Q: The target is leucyl/phenylalanyl-tRNA--protein transferase (aat) from Deinococcus radiodurans: MLAHMPAARTFLQHPDPLTREIAEGYAGGSFLMDNGDGLRWYGVPGRALVPLTEDAGLHVARRMRRELKHFRPSVDLAFDEVIAGCRGHLPGSPERDGEWISDELVEIYQHLHTTGLAHSFEVWQGDELAGGVLGLALGGAFIAESKFHRLTNGSKAALIHLAEHLDRQGFALLDAQIQNPHLATLGVYEVTDKEYRRLLRRALALDVEL

The starting antibody Fv, numbered sequentially along each chain, is: VH: QVQLQESGPGLVKPSQTLSLTCSFSGFSLSTEGVGVGWIRQPSGKGLEWLAQIYFEDDKSYNPSLKSRLTISKDTSKNQVSLKITSVTAADTAVYFCARDLEESLRIWPEFDYWGQGTLVTVSS VL: DIQMTQSTSSLSASVGDRVTITCRASQGISNNLSWYQQKPGKAVKLLIYKASKLQSGVPSRFSGSGSGTDYTLTISSLQQEDFATYFCQQYYKWPYTFGQGTKLEIK

A model of the two together, with the target as the first chain:
Amino acid sequence: MLAHMPAARTFLQHPDPLTREIAEGYAGGSFLMDNGDGLRWYGVPGRALVPLTEDAGLHVARRMRRELKHFRPSVDLAFDEVIAGCRGHLPGSPERDGEWISDELVEIYQHLHTTGLAHSFEVWQGDELAGGVLGLALGGAFIAESKFHRLTNGSKAALIHLAEHLDRQGFALLDAQIQNPHLATLGVYEVTDKEYRRLLRRALALDVEL
Amino acid sequence: QVQLQESGPGLVKPSQTLSLTCSFSGFSLSTEGVGVGWIRQPSGKGLEWLAQIYFEDDKSYNPSLKSRLTISKDTSKNQVSLKITSVTAADTAVYFCARDLEESLRIWPEFDYWGQGTLVTVSS
Amino acid sequence: DIQMTQSTSSLSASVGDRVTITCRASQGISNNLSWYQQKPGKAVKLLIYKASKLQSGVPSRFSGSGSGTDYTLTISSLQQEDFATYFCQQYYKWPYTFGQGTKLEIK
Repeated sequence: MLAHMPAARTFLQHPDPLTREIAEGYAGGSFLMDNGDGLRWYGVPGRALVPLTEDAGLHVARRMRRELKHFRPSVDLAFDEVIAGCRGHLPGSPERDGEWISDELVEIYQHLHTTGLAHSFEVWQGDELAGGVLGLALGGAFIAESKFHRLTNGSKAALIHLAEHLDRQGFALLDAQIQNPHLATLGVYEVTDKEYRRLLRRALALDVEL
Repeated sequence: QVQLQESGPGLVKPSQTLSLTCSFSGFSLSTEGVGVGWIRQPSGKGLEWLAQIYFEDDKSYNPSLKSRLTISKDTSKNQVSLKITSVTAADTAVYFCARDLEESLRIWPEFDYWGQGTLVTVSS
Repeated sequence: DIQMTQSTSSLSASVGDRVTITCRASQGISNNLSWYQQKPGKAVKLLIYKASKLQSGVPSRFSGSGSGTDYTLTISSLQQEDFATYFCQQYYKWPYTFGQGTKLEIK
């Protein structure tokens, strides 16, 4: 039942065929990666979700809460730089291997940014890009594709600030796809694929903006 | 040149607490996305992950062992310690520490550098 | 917990042979799999991550493949220094779990 998904409907019925194809894949609970054998759609039996608030389970240590004050958040100010950071290509970034973000996938993200599906969420210290999150906003779901830091705590700050921003904007989901022990320390939890698809359907029906 | 080295008591009596130290160089736990984990290998068996610690004291434990494990760090000394309480013969193993490098979402290798391991025997 | 199974505990081969070692997960792990080489008295070495990506400094004769639940490590032309135990590890779902290892013995 997709008749009442106004913001998601913009992309599911978008005149651009690529935007429509990508939106359909994510709306179905899949996500794109290029793990060296070309672009492929992936799914997981246990989907990792980030709680949007501390009351919902997001863990923000007292020290980290103090440090968040040193990071100024923004949306879509540095999209290409956030992609480069996620691939480990920015000067001063830790050497990280973002190899699943192939050149082809970068071109897709850049295209999706022009049509409004792909976004960057940035955190700054002064004029320096300290970290960020690359993702897709589809209805009330934000699918966090990748994140990076250039300054200590920049990646964690970006994710926490993003969660708080999404809560203020009325989003229902912040999706990290794949759980790991570092994400678990932040209160990231798993739901079954069946439960994820149920939550996603409800999130897609929301008419919210990033 | 990332290096890790384990040290431990060699022999521990049942019911006592096993204490292990991982000393490392070539990186620090003051960098986001970097952690140090502990893995053990009982003789002739597979490896078992025990615990990890990250920057800012974020910690994760193997749920089946959580009540007996304590991981801690001393950033100034580039050391990570693991304690296992109430040990039994089942805790006899080679104990390894290893660097966990995870920052992005989805995929990263979990243990890119390991120590050589230290044998701990639990015997009365 | 995700169980990782290496069905072969020991494997014998000659220098120059092509060797394949397999690893099966009890559920799909979306290529979140690493291969390690373990030699007695030596630090464990990471060979392959993301199921197919070669770690820096690892010879190109090593390769990884697979998807879903089934993964393989391949050594295209076995060398004397490749005599070791090889094990897989999933990092898809906490807690991390390992295969029990496959010992590669050179004839």

A: All structures and binding outcomes here are predictions, with no experimental measurement behind them.

Q: The first step changes heavy-chain aspartate 58 to methionine and heavy-chain arginine 106 to tryptophan. What happens?

A: Asp58 forms a salt bridge with target Lys156 and touches Thr185. Arg106 pairs with target Glu145, hydrogen-bonds to Leu32 and Gln177, and lies against Phe31, Met33, Trp100 and Ile178. The double change is strongly disfavored by the calculation, and the antibody can no longer be placed reliably. Losing either charge pair, or adding the bulky indole, could be responsible.

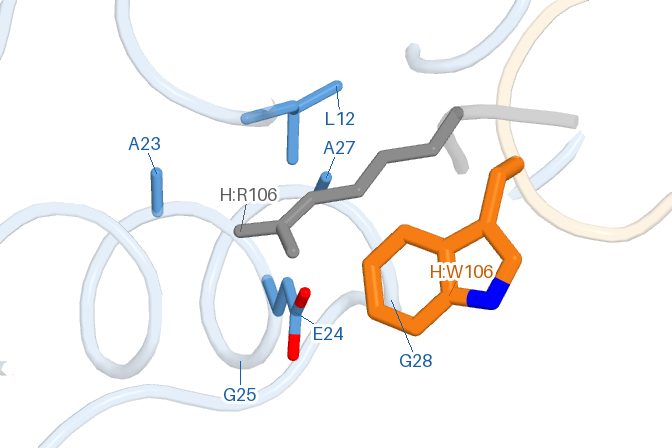
Heavy-chain arginine 106 to tryptophan, with the old binder laid onto the new pose, showing the old side chain in gray, the new in orange, and target residues including Leu12, Ala23 and Glu24 in blue. These views use one predicted model apiece and draw its polar contacts as dashes; some don't hold up in repeat predictions, and the text doesn't count them.

Q: What about heavy-chain aspartate 58 to leucine, with light-chain serine 52 to glutamine?

A: Asp58 pairs with target Lys156, while Ser52 has no stable contact. Computed binding goes down sharply, again without a dependable pose, so the start remains the parent. Both steps put a hydrophobic residue at position 58, which suggests its charge matters, though neither isolates it.

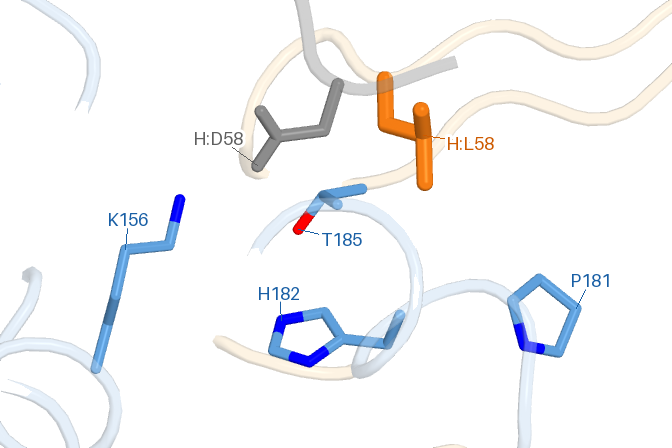
Heavy-chain aspartate 58 to leucine, with target Lys156, Pro181, His182 and Thr185.

Q: And heavy-chain aspartate 58 to glutamate, with light-chain asparagine 32 to phenylalanine?

A: Asp58 contacts target Lys156 and Thr185, and Asn32 has no regular partner. The modelled interface improves, and this becomes the parent. Glu58 keeps both contacts and adds a hydrogen bond to target His59, while Phe32 rests on target Met33. Heavy-chain Glu56 also engages target Lys156 and His182. The acid's longer reach and the new hydrophobic contact may both help, but their effects cannot be separated.

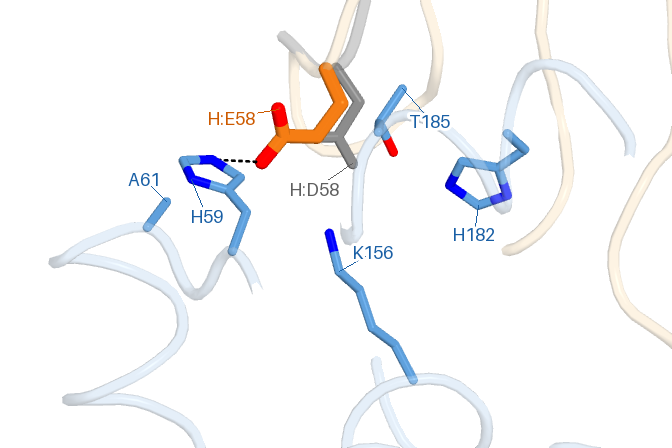
Heavy-chain aspartate 58 to glutamate, with target His59, Lys156, His182 and Thr185.

Q: Heavy-chain Ser104, in CDR-H3, hydrogen-bonds to target Ser146 and the Lys147 backbone. How does serine 104 to tyrosine fare?

A: It outperforms the parent in silico and is kept. Tyr104 makes a backbone-to-backbone bond with target Lys147 and settles against Cys86, Gly88 and Phe148. The ring probably covers surface that serine is too small to reach.

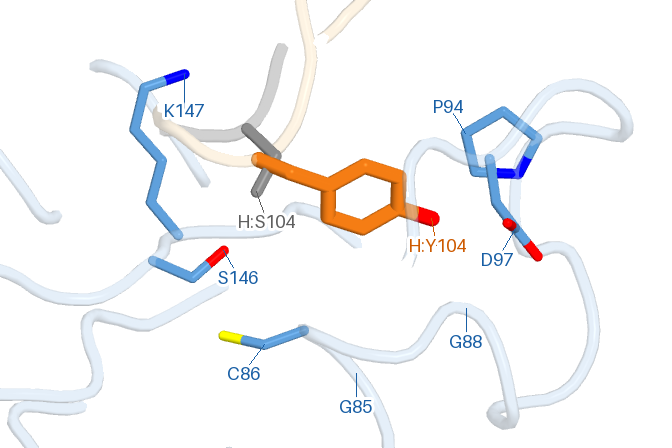
Heavy-chain serine 104 to tyrosine, with target Cys86, Gly88, Ser146 and Lys147.

Q: Heavy-chain Gln52 lies against target Pro181. What does glutamine 52 to tyrosine do?

A: The modelled interface deteriorates badly, so glutamine stays. Tyrosine still meets target Pro181, but heavy-chain Glu102 loses its salt bridge to target Lys147 and its hydrogen bond to Asn180. The larger ring may push neighboring contacts out of alignment.

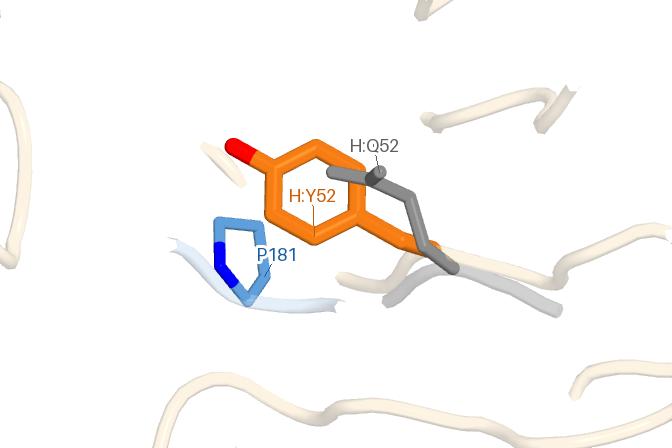
Heavy-chain glutamine 52 to tyrosine, with target Pro181.

Q: What follows from heavy-chain arginine 106 to isoleucine?

A: Arg106 has its salt bridge to target Glu145, hydrogen bonds to Leu32 and Gln177, and broad packing around Met33 and Trp100. Computed binding is about unchanged, and the parent keeps arginine. Ile106 touches target Arg96 and Trp100, while heavy-chain Tyr104 and Leu105 gain contacts that may offset the losses. The arginine's charge appears dispensable in this parent.

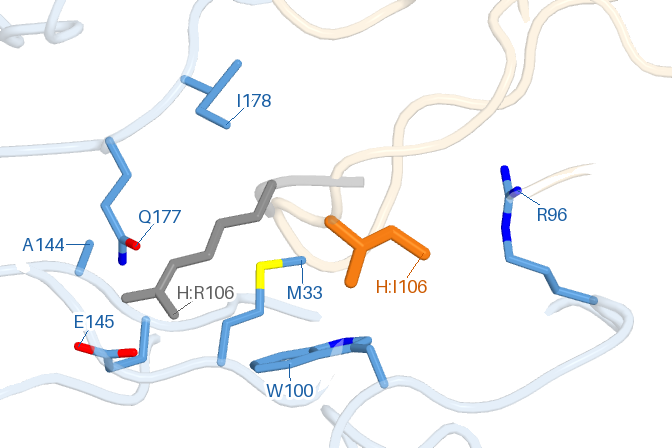
Heavy-chain arginine 106 to isoleucine, with target Met33, Arg96, Trp100, Glu145 and Gln177.

Q: How about heavy-chain leucine 105 to phenylalanine?

A: Leu105 lies along the target strand from Ala144 to Lys147, and its backbone hydrogen-bonds to target Trp100 and Ser146. The modelled interaction gets much weaker, and the change is dropped. Phe105 reaches target Val133, Leu159, Ala176 and Leu183, but heavy-chain residues 101 to 103 lose packing. Accommodating the ring may displace the rest of the loop.

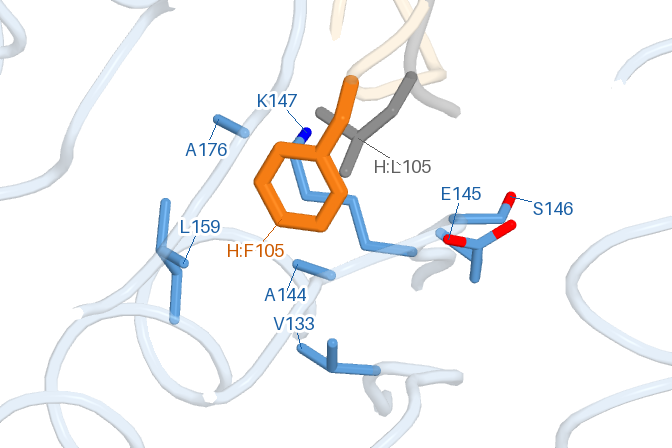
Heavy-chain leucine 105 to phenylalanine, with target Val133, Ala144, Leu159 and Ala176.

Q: And heavy-chain leucine 105 to tyrosine, starting from those same strand contacts?

A: It underperforms in silico by a wide margin, so leucine stays. Tyr105 leaves the strand for target Arg96, Gly98, Glu99 and Trp100, and heavy-chain Glu102 loses its salt bridge to target Lys147. Together, the two aromatic variants suggest a site better suited to leucine's size and shape.

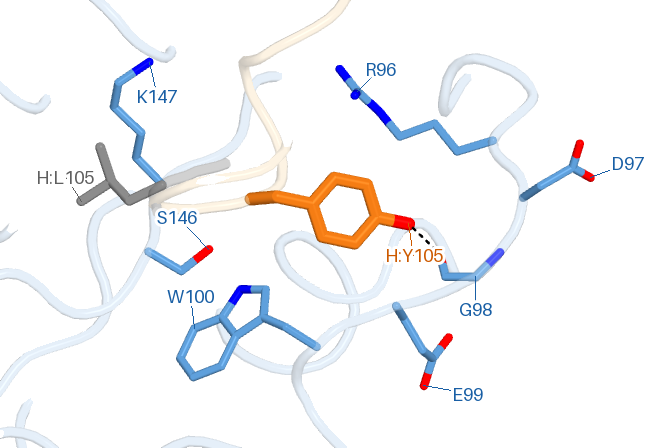
Heavy-chain leucine 105 to tyrosine, with target Arg96, Gly98, Glu99 and Trp100.

Q: Heavy-chain Glu110 only grazes target Arg96 and Pro181. What comes of glutamate 110 to glutamine?

A: The modelled interface holds about level, and the change is not kept. Gln110 just brushes target Pro181, so the charge seems to contribute little here.

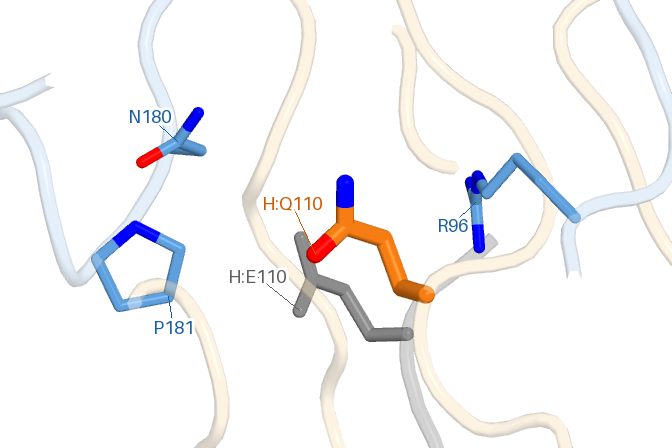
Heavy-chain glutamate 110 to glutamine, with target Arg96, Asn180 and Pro181.

Q: Heavy-chain Asp112 has no consistent contact with the target. What about aspartate 112 to glutamate?

A: Computed binding goes up slightly, making this the parent. Glu112 sits near the similarly charged target Glu95, and heavy-chain Gln52 loosens from target Pro181. These contacts do not explain the small gain.

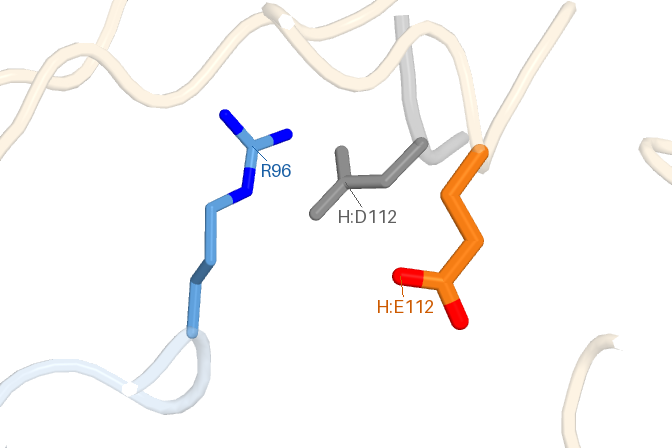
Heavy-chain aspartate 112 to glutamate, with target Arg96.

Q: With heavy-chain Gln52 now only skimming target Pro181, how does glutamine 52 to tyrosine fare in this parent?

A: It is heavily disfavored by the calculation and set aside. Tyr52 rests on target Pro181, but heavy-chain Glu58 loses its salt bridge to target Lys156, and heavy-chain Ser60 its bond to the Pro181 backbone. In both parents, the ring seems to cost polar contacts elsewhere.

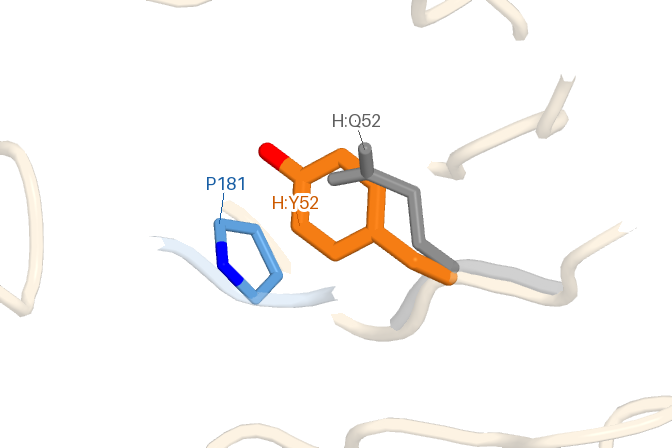
Heavy-chain glutamine 52 to tyrosine, shown with target Pro181.

Q: Heavy-chain Arg99 makes marginal contact with target Glu95. What does arginine 99 to asparagine do?

A: Computed binding goes down steeply, so arginine remains. Asn99 finds no lasting partner, heavy-chain Glu56 loses its salt bridge to target Lys156, and heavy-chain Glu58 its bond to target His59. Arginine may support the loop's shape or the local charge balance, but its direct contacts do not account for so large an effect.

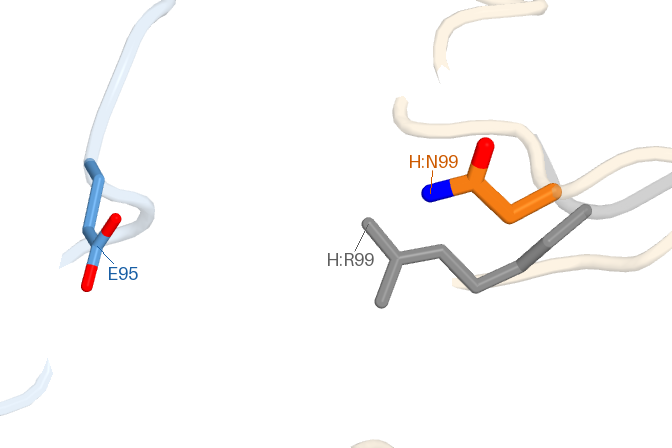
Heavy-chain arginine 99 to asparagine, with target Glu95.

Q: Heavy-chain Phe55 lightly touches target Thr152, Asn153 and His182. What happens with phenylalanine 55 to glutamine?

A: The modelled interaction is about as strong as before, and the parent stands. Gln55 hydrogen-bonds to target Asn153 and Lys156, but heavy-chain Glu56 lets go of target Lys156 and His182. The gains and losses plausibly cancel.

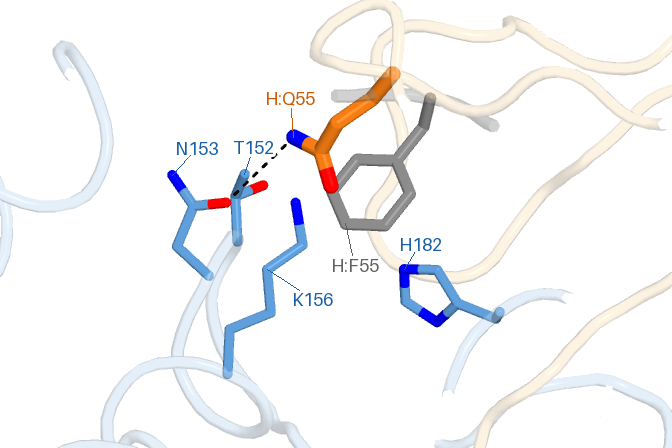
Heavy-chain phenylalanine 55 to glutamine, with target Thr152, Asn153, Lys156 and His182.

Q: Light-chain Tyr92 sits against target Val44 and Pro45 and hydrogen-bonds to the Gly43 backbone. How about tyrosine 92 to valine?

A: The change is favored by the calculation and kept. Val92 gives up the hydrogen bond but retains the packing. Light-chain Gln27 now meets target Pro45, while heavy-chain Gln52 and Trp108 meet target Pro181 and Arg96, respectively. A smaller side chain may let both chains settle closer.

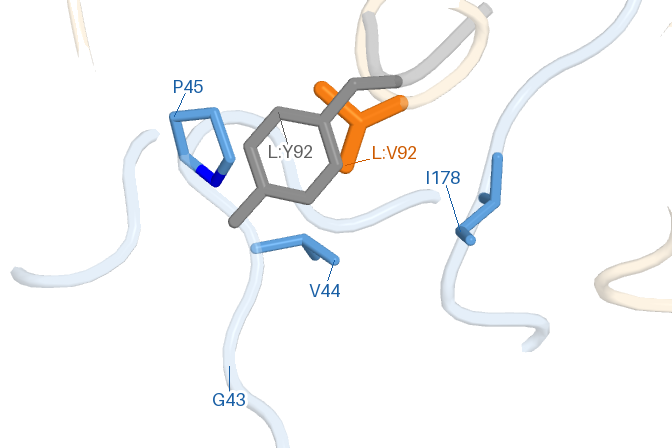
Light-chain tyrosine 92 to valine, with target Gly43, Val44, Pro45 and Ile178.

Q: Which design is best overall?

A: The one carrying heavy-chain Glu58, Tyr104 and Glu112 with light-chain Phe32 and Val92. It far outperforms the start in silico, and its interface is confidently predicted. In this model, Glu112 forms a salt bridge with target Arg96.

Its sequence is: VH: QVQLQESGPGLVKPSQTLSLTCSFSGFSLSTEGVGVGWIRQPSGKGLEWLAQIYFEDEKSYNPSLKSRLTISKDTSKNQVSLKITSVTAADTAVYFCARDLEEYLRIWPEFEYWGQGTLVTVSS VL: DIQMTQSTSSLSASVGDRVTITCRASQGISNFLSWYQQKPGKAVKLLIYKASKLQSGVPSRFSGSGSGTDYTLTISSLQQEDFATYFCQQYVKWPYTFGQGTKLEIK

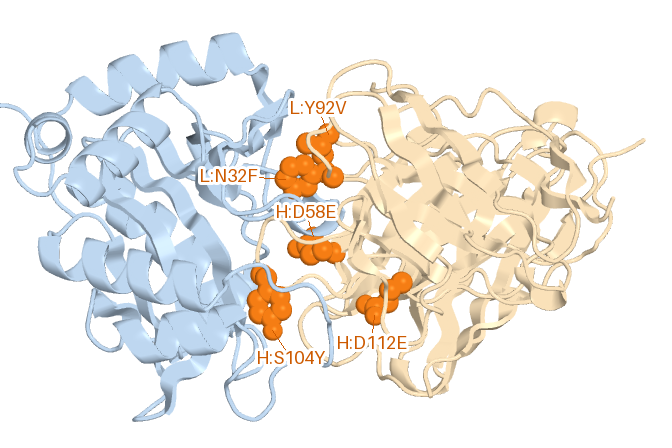
The whole final complex, with the target in pale blue, the binder in pale orange, and side chains that differ from the start as orange spheres.

Q: What does this target want from a binder?

A: The predictions favor a CDR-H3 fitted along the target strand from Ala144 to His149. On the heavy chain, that means leucine at 105, tyrosine at 104 against target Phe148, and Glu102 paired with target Lys147. Heavy-chain position 106 accepts arginine or isoleucine.

They also favor acids at heavy-chain 56 and 58 around target Lys156, and a compact hydrophobic residue at light-chain 92 against target Val44 and Pro45. Light-chain Phe32 on target Met33 may help, though its benefit is seen only together with heavy-chain Glu58. Glutamate at heavy-chain 112 adds a slight predicted edge.

On the heavy chain, the predictions argue against aromatic rings at 105, tyrosine at 52, asparagine in place of Arg99, and probably hydrophobic residues at 58. New contacts at one position can come at the expense of the surrounding interface, so each change has to be judged by the whole fit.